# Recognition of a bacterial methyltransferase by a minibinder

The target was a bacterial class I SAM-dependent methyltransferase, from a family of enzymes that transfer methyl groups from S-adenosylmethionine. The site combined helices, strands and loops, offering aromatic side chains, prolines and exposed backbone among charged residues.

Target sequence, possibly one domain of a larger protein: MLRDTFDEVAELYDRARPRYPEGLVDDLARAAGLGPGSRVLEIAPGTGQLTVPLAALGCAVTAVELGPSLAAVARHNLRTFPLAEVTVADFEHWPLPAEPFDLVVCATAFHWLDPAMRLPRTARALRPGGLLALVTTHHVKGGTVDFFERVQRCYERWDPATPPDLRQVDEADTATDTRELETSEYFDGVTVRRHARDIAYSVDEYLDVLLTYSGHRALDAASRDGLLADIRDLVETRYGGRLTKRYLHELITATRVS

Starting minibinder, 90 residues: MTEEEILERVEEELASSEPVARFRRRVPGEFELDIRVVPSELEGEPVWMGHVTFLPVDRSKNIYYVVRFVFDEDGEFLDVIDPDGTPLVH

Predicted structure:
């Protein structure tokens, strides 16, 4: 299964993927009233990129991760936080603890969960009035815009799925999908906060990020190697070996009813 | 297995995939589908890859999506990559 494939690249994922903006973590902590001893369930922590800042606030974090290799890296990253623990399990079948949580948080992975169970199950995990928080990340127009226009030629050469005229997506054109939460009998008080962030990369760092994406890893080896070589050449010859990419993070929160 | 046989398998999986159907309901607008079937390799293993690119009918839009279906050498379905539709973005 391709979800299981992330275990094979867990160290690359941990090294390459950006950490979440401090402003996002601050907003989450404020919305959930987090402090020392707050009970947090994190679904699909990956290598702990959001887990670590939550644990640093003194939260008692229970993290449920499907992938053993991701979980191993997350445990290492959490080794100094005695109130944080990572369990290798499928959240959909994981027995919920009897004591409810103050916050359930899921970054990037919520859409993978079965829509028939994800809201009722997360609601059952929360105390009444507890918070569900979903974090999504969009790639948006910004950073070294000229590079992202030119790089289209590299993808056209090597990736069969490349449409003509692919460009960066304007922030205004990114849709926030809150319909499931807004129509839910389990949650109300839906709020969205956006955090844009520019990240500077060396070419090596950027190629590592690309290799964390399933679409790039799905290319055959010759095409993937050719694509990465062309991108490296472009960055090195025209952009001094560095580029900047803009990300838009969304924090969606909702309160468990009753 | 021929490309035509794999193309039929791609169309079957596309029609039956609930994650893909959910993606299609979420994303506004009308799309044309471009399906490319290629022999490929996934993690050292030979596969057939069916790339399904969702091209907006309104060409002034610049948001494209791709879903990839993976089959073994014998044409048996193995998996779907990004079934909830990842935007093709730079």
């Amino acid at each position: 299964m391709l979800r299981d494939t992330f275990d094979e690249v867990a160290e690359l994922y941990d090294r390459a993927r950006p950490r979440y903006p401090e402003g996002l973590v601050d907003d989450l902590a404020r919305a959930a009233g987090l402090g020392p001893g707050s009970r947090v369930l994190e679904i699909a922590p990956g290598t702990g990129q959001l887990t670590v800042p939550l644990a640093a606030l003194g939260c008692a974090v229970t993290a449920v991760e499907l992938g053993p290799s991701l979980a191993a890296v997350a445990r290492h990253n959490l080794r100094t936080f005695p109130l944080a623990e990572v369990t290798v399990a499928d959240f959909e079948h994981w027995p919920l603890p009897a004591e409810p949580f103050d916050l359930v948080v899921c970054a990037t992975a919520f859409h993978w969960l079965d829509p028939a169970m994800r809201l009722p199950r997360t609601a059952r995990a929360l105390r009444p009035g507890g918070l569900l928080a979903l974090v999504t990340t969009h790639h948006v127009k910004g950073g070294t815009v000229d590079f992202f226009e030119r790089v289209q030629r590299c993808y056209e050469r090597w990736d069969p799925a490349t449409p003509p005229d692919l460009r960066q997506v304007d922030e205004a054109d990114t849709a926030t999908d809150t319909r499931e939460l807004e129509t839910s009998e389990y949650f109300d008080g839906v709020t969205v906060r956006r955090h844009a962030r520019d990240i500077a990369y060396s070419v090596d760092e950027y190629l590592d990020v690309l290799l964390t994406y399933s679409g790039h890893r799905a290319l055959d080896a010759a095409s993937r190697d050719g694509l990465l070589a062309d991108i490296r050449d472009l960055v090195e010859t025209r952009y001094g070996g560095r580029l900047t990419k803009r990300y838009l993070h969304e924090l969606i929160t909702a309160t468990r009813v009753s | 297995m021929t490309e035509e046989e794999i193309l039929e398998r791609v169309e079957e999986e596309l029609a039956s995939s609930e994650p893909v159907a959910r993606f299609r309901r979420r994303v506004p607008g009308e799309f044309e589908l471009d399906i490319r079937v290629v022999p490929s390799e996934l993690e050292g293993e030979p596969v057939w890859m069916g790339h399904v690119t969702f091209l907006p009918v309104d060409r002034s839009k610049n948001i494209y999506y791709v879903v990839r279906f993976v089959f073994d050498e014998d044409g048996e379905f193995l998996d779907v990559i990004d079934p909830d539709g990842t935007p093709l973005v730079h």

All structures and binding outcomes described here were computed, and none came from an assay. Each variant carried one mutation and was compared with the baseline, the best design up to that point.

## The second helix and the face of the sheet

R25Y replaced an arginine in the binder's second helix that had no persistent contact with the target. The mutation was predicted to impair binding severely, and the variant could not be placed reliably on the target. Contacts did not explain this, although exchanging a flexible, charged side chain for a ring may have disturbed the binder's own structure.

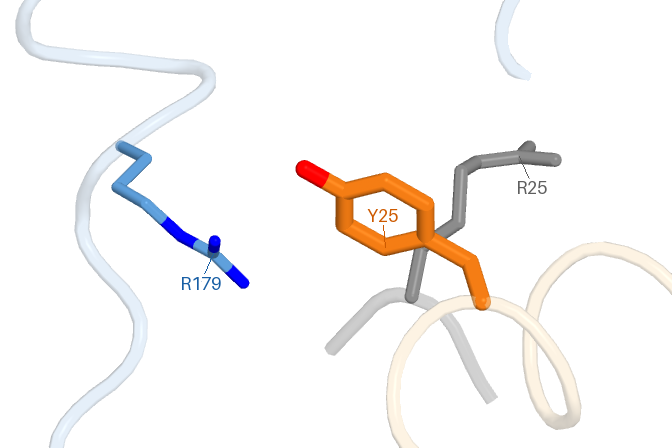
R25Y laid onto the earlier design's pose near target Arg179, with the old side chain gray, the new one orange and target residues blue. The close-ups each come from a single predicted structure, whose polar contacts are dashed; the text counts only contacts that most of the models share.

On the binder's second strand, His51 rested against target Pro160 and Ala161. H51F gave a far poorer predicted binder, for which no dependable binding arrangement emerged. Phenylalanine is slightly larger than histidine and lacks its hydrogen-bonding nitrogens, so the fit against this target loop may have required a compact, polar ring.

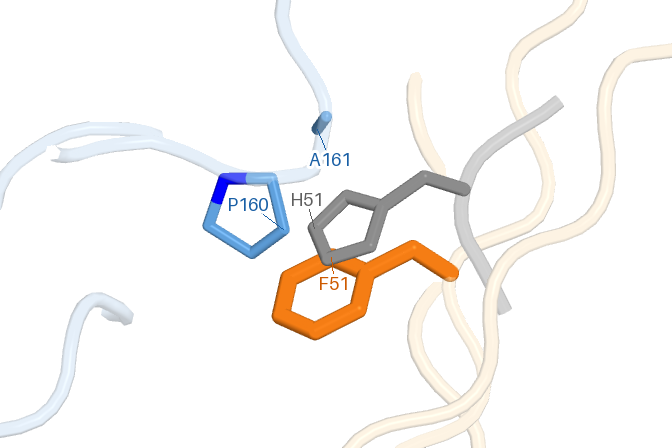
H51F beside target Pro160 and Ala161.

R68V put valine on the third strand, where arginine had formed a salt bridge with target Asp159. Predicted binding was greatly impaired, and the starting design remained the baseline. The variant's position on the target was uncertain. A short, branched hydrocarbon probably could not supply the reach or the polarity of arginine.

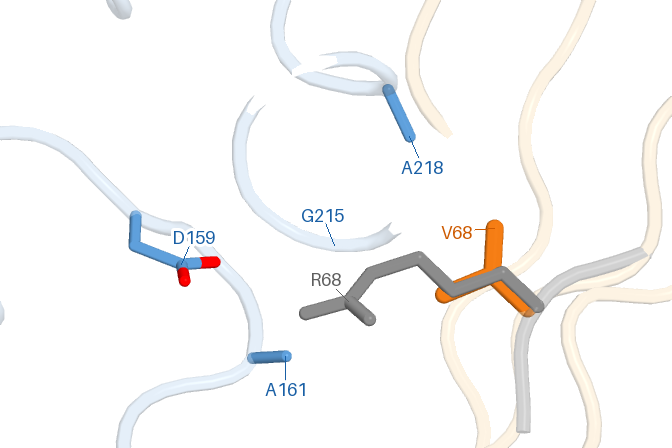
R68V laid onto the earlier design's pose, with target Asp159, Ala161, Gly215 and Ala218.

## The loops near target Ser214 and Trp112

Binder Asp82, in a loop, made a hydrogen bond to target Ser214, and D82Q exchanged it for a longer, neutral amide. This variant was a better predicted binder and became the baseline. Gln82 had no lasting target contact, but the binder shifted. Its Arg26 now hydrogen-bonded to the backbone of target Trp112, while its Arg36 and Lys61 met target Pro160 and His138, respectively. Releasing the short aspartate's hydrogen bond may have allowed a better overall fit.

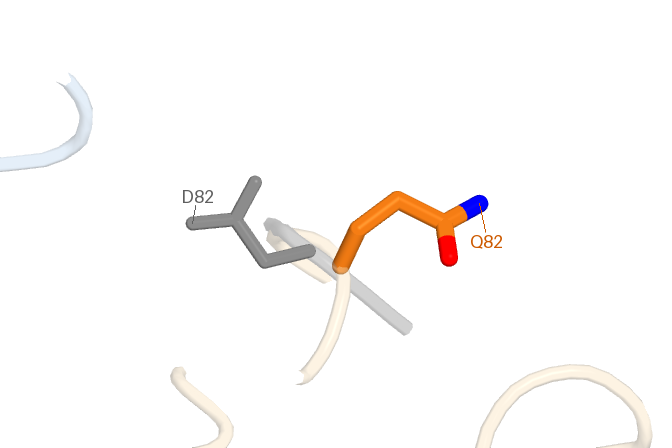
D82Q, with the old binder laid onto the new pose and no target residue close enough to be drawn.

V27F enlarged a binder loop residue that only grazed target His111. The mutation was predicted to improve binding, making D82Q+V27F the baseline. Phe27 lay against target His111 and Trp112, and the binder moved again. Its Leu55 reached target Leu166, its Ser60 formed a backbone-to-backbone hydrogen bond with target Ala175, and its Asn62 bonded to the backbone of target His139. Binder Lys61 and His90 lost their respective contacts with target His138 and Leu166, and the Arg68 salt bridge disappeared. An aromatic ring suits histidine and tryptophan neighbors, but the gain may instead have come from removing valine and resettling the interface.

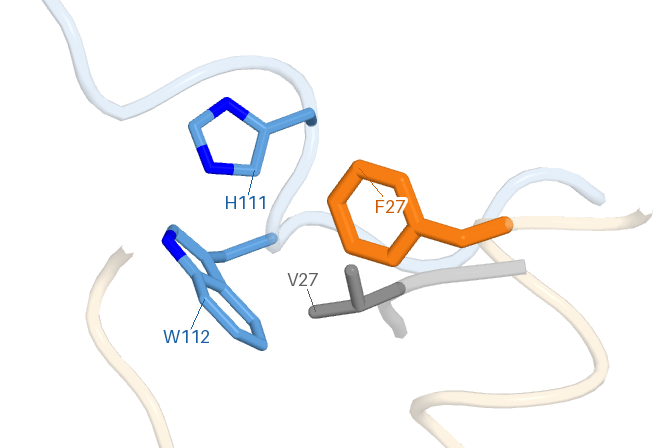
V27F beside target His111 and Trp112.

## The C-terminal tail

In the binder's tail, Leu88 made only glancing contact with target Gln152, Leu166, Arg167 and Val169. L88Y was predicted to impair binding. The tyrosine hydrogen-bonded to target Asp159 and leaned on Pro163 and Leu166, but binder Leu55 and Val89 both lost target Leu166, and binder His90 lost target Leu210. The larger residue seemed to have made its contacts at its neighbors' expense.

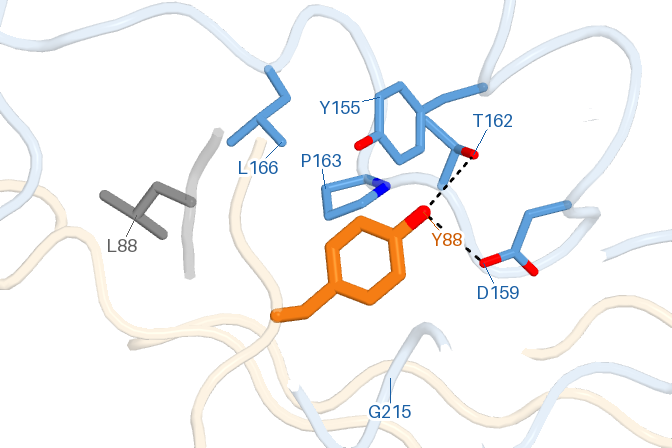
L88Y, with the old binder laid onto the new pose, among target residues including Asp159, Pro163 and Leu166.

The adjacent Val89 nestled among target Phe148, Gln152, Leu166, Arg167 and Gln168. With V89M, the design was a poorer predicted binder. Methionine kept these partners except Gln152, while binder His90 came away from target Leu210 and Tyr213, and binder Leu55 from target Leu166. Compact valine probably seated the tail better than a long, flexible side chain, although both are hydrophobic.

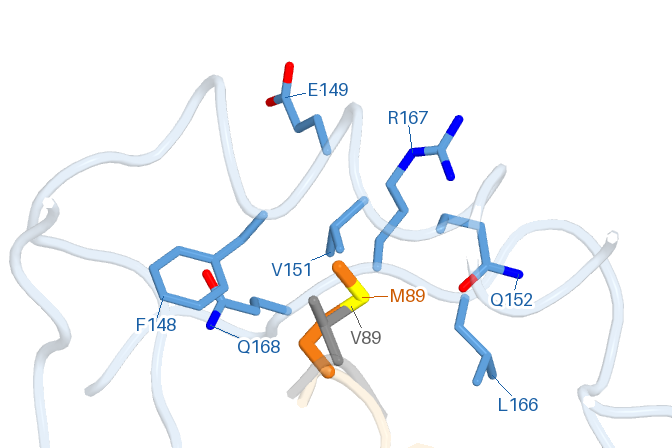
V89M among target residues including Phe148, Gln152, Leu166, Arg167 and Gln168.

## The strands and the rim of the site

E41Y placed an aromatic ring on the binder's first strand, where glutamate had brushed target Asp220. The result was a much poorer predicted binder. Tyr41 found no stable partner. Binder Tyr65 gained contact with target Trp112, but the bond from binder Ser60 to target Ala175 was lost, as was the packing of binder Leu55 and Val89 against target Leu166 and Phe148, respectively. The cost apparently arose across the interface, well beyond the mutated position.

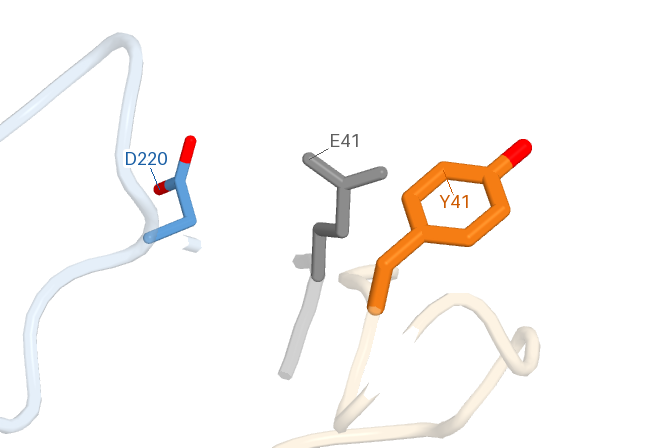
E41Y near target Asp220.

Asp79, on the binder's fourth strand, lightly touched target Met1, Leu2 and Arg3. A large impairment of binding was predicted for D79M. Methionine made no sustained target contact. Binder Phe23 and Tyr65 met target Trp112 and the Arg68 salt bridge returned, but binder Arg36, Leu55 and Ser60 lost their respective links to target Pro160, Leu166 and Ala175. The aspartate may have helped orient the binder despite its slight direct contact.

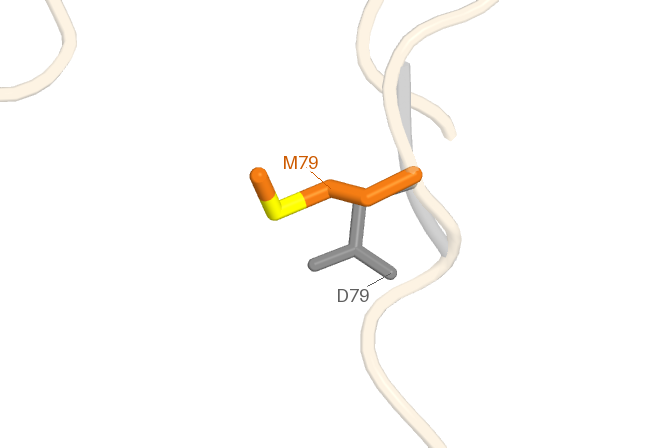
D79M, with the old binder laid onto the new pose and no target residue within drawing distance.

E41R reversed the charge of binder Glu41, at the fringe of target Asp220. It was predicted to impair binding, though less than E41Y. Arginine still only skimmed Asp220 and formed no salt bridge. Binder Val89 lost target Phe148 and Arg167, and binder Leu55 lost target Leu166. Both replacements thus loosened the tail, suggesting that glutamate supported the binding arrangement indirectly.

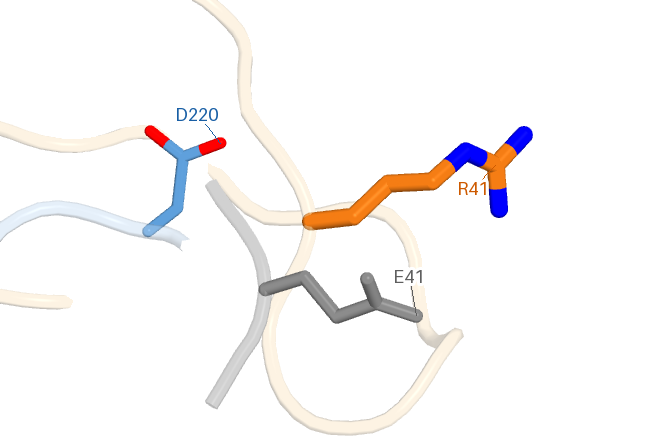
E41R near target Asp220.

On the second strand, binder Leu55 sat against target Pro163 and Leu166. L55F made the design a far poorer predicted binder, with no trustworthy placement on the target. The broad, rigid ring may have been unable to fit where leucine had.

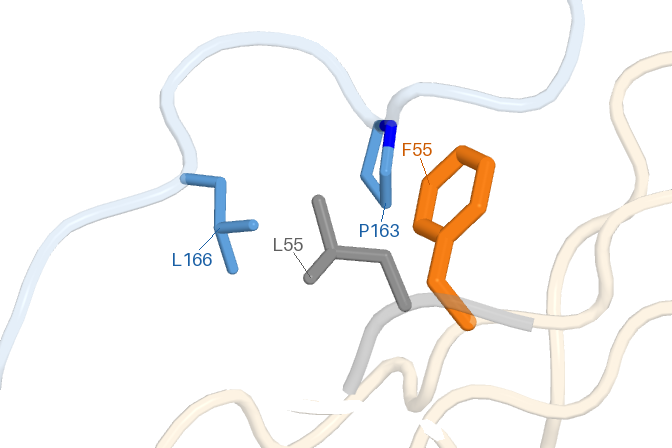
L55F beside target Pro163 and Leu166.

S40N lengthened a first-strand serine that had marginal contact with target Asp220. Predicted binding was impaired, leaving D82Q+V27F as the baseline. Asparagine hydrogen-bonded to the backbone of target Ala218 and pressed against Asp220, but binder His90 lost target Leu210 and Tyr213, and binder Leu55 lost target Leu166. As with L88Y, a new hydrogen bond apparently did not compensate for a less well seated tail.

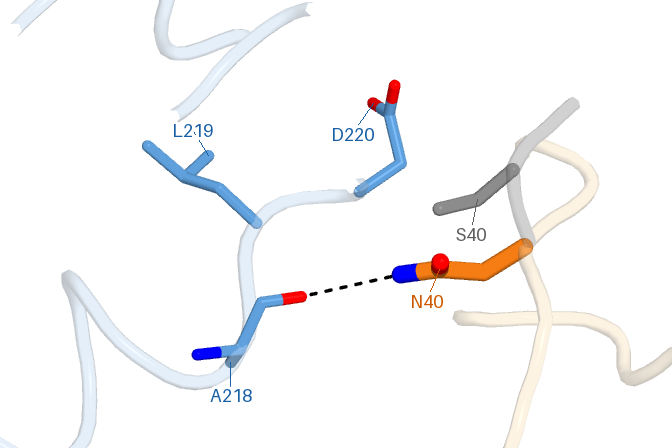
S40N with target Ala218, Leu219 and Asp220.

## Binder loop positions 27 and 82

F27T substituted a small, polar threonine for the ring lying against target His111 and Trp112. Predicted binding was essentially unchanged, and the baseline kept Phe27. Threonine had no regular contact with the target, so the aromatic packing appeared dispensable. The earlier benefit of V27F may have owed more to the departure of valine, though the contacts did not show why.

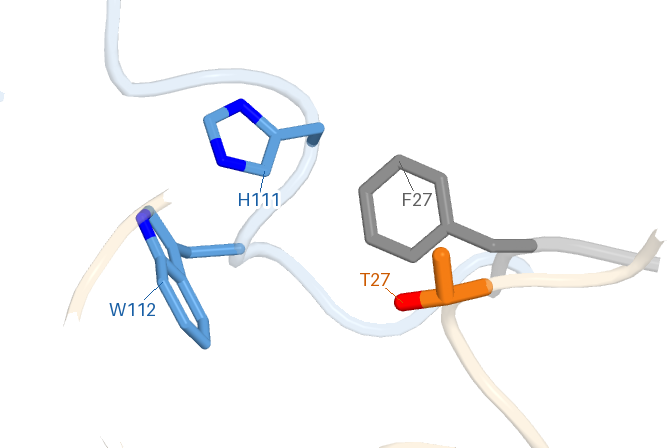
F27T beside target His111 and Trp112.

Q82E introduced a negative charge at binder Gln82, which had no persistent target partner. The variant was a better predicted binder and became the baseline. Glu82 likewise lacked a partner, while binder Tyr65 gained contact with target Trp112 and binder Leu55 lost target Leu166. Both changes had also occurred in poorer variants, so they did not explain the result. Since glutamate and aspartate share a charge, the drawback of the original Asp82 was more likely its shorter geometry.

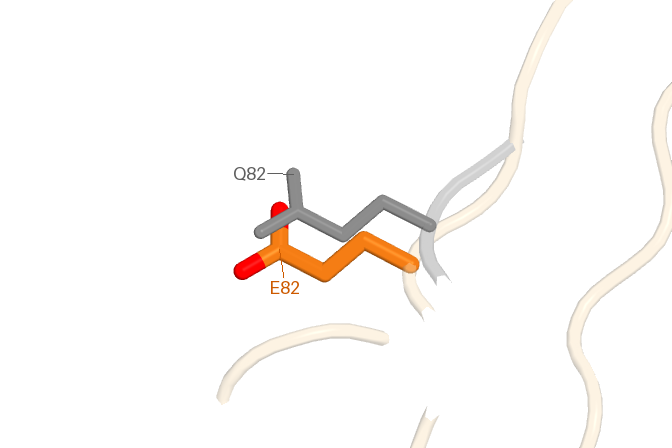
Q82E, with no target residue near enough to be drawn.

## The interface as a whole

The best design carried V27F+D82E relative to the start and was a far better predicted binder, with a confidently modelled interface.

Final sequence: MTEEEILERVEEELASSEPVARFRRRFPGEFELDIRVVPSELEGEPVWMGHVTFLPVDRSKNIYYVVRFVFDEDGEFLDVIEPDGTPLVH

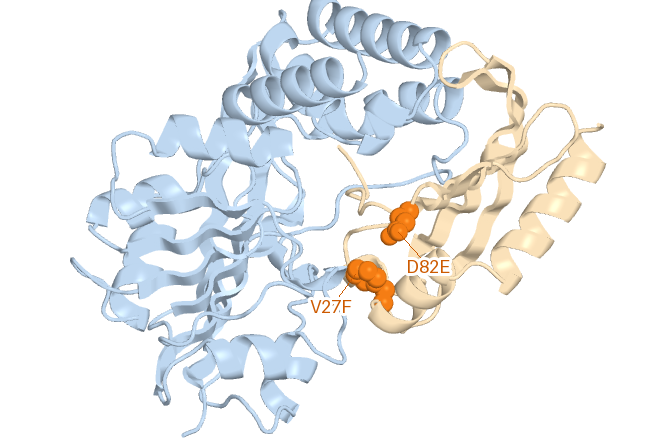
The whole final complex, with the target pale blue, the binder pale orange and the side chains that differ from the start as orange spheres.

The predictions favored a binder sheet fitted closely against the target loop spanning Pro160 to Leu166. Binder Arg36, Val38, His51, Leu55, Tyr64 and Val66 covered this loop, and Thr53 hydrogen-bonded to its backbone. Histidine at 51 and leucine at 55 were strongly preferred to phenylalanine. Arginine at 68, which ended up against target Ala218, was strongly preferred to valine.

In the tail, the predictions favored compact Val89 beside target Phe148 and Leu166, and leucine over tyrosine at 88. Binder His90 lay among target Tyr155, Leu210, Tyr213 and His216, with its backbone bonded to Tyr206 and Lys245. Elsewhere, binder Arg26 formed a salt bridge with target Glu92 and joined binder Phe27, Tyr65 and Pro83 around target Trp112. Binder Ser60, Asn62 and Asp84 added hydrogen bonds. Many of these positions were never mutated, so their roles rested on modelled contacts alone.

At the margins, predicted binding favored glutamate at 82, phenylalanine or threonine at 27, and retention of Arg25, Ser40, Glu41 and Asp79. The changes it disfavored were extra bulk against the target's proline-bearing loop, aromatic or hydrophobic replacements for peripheral charges, and new local contacts that came at the cost of the tail's packing.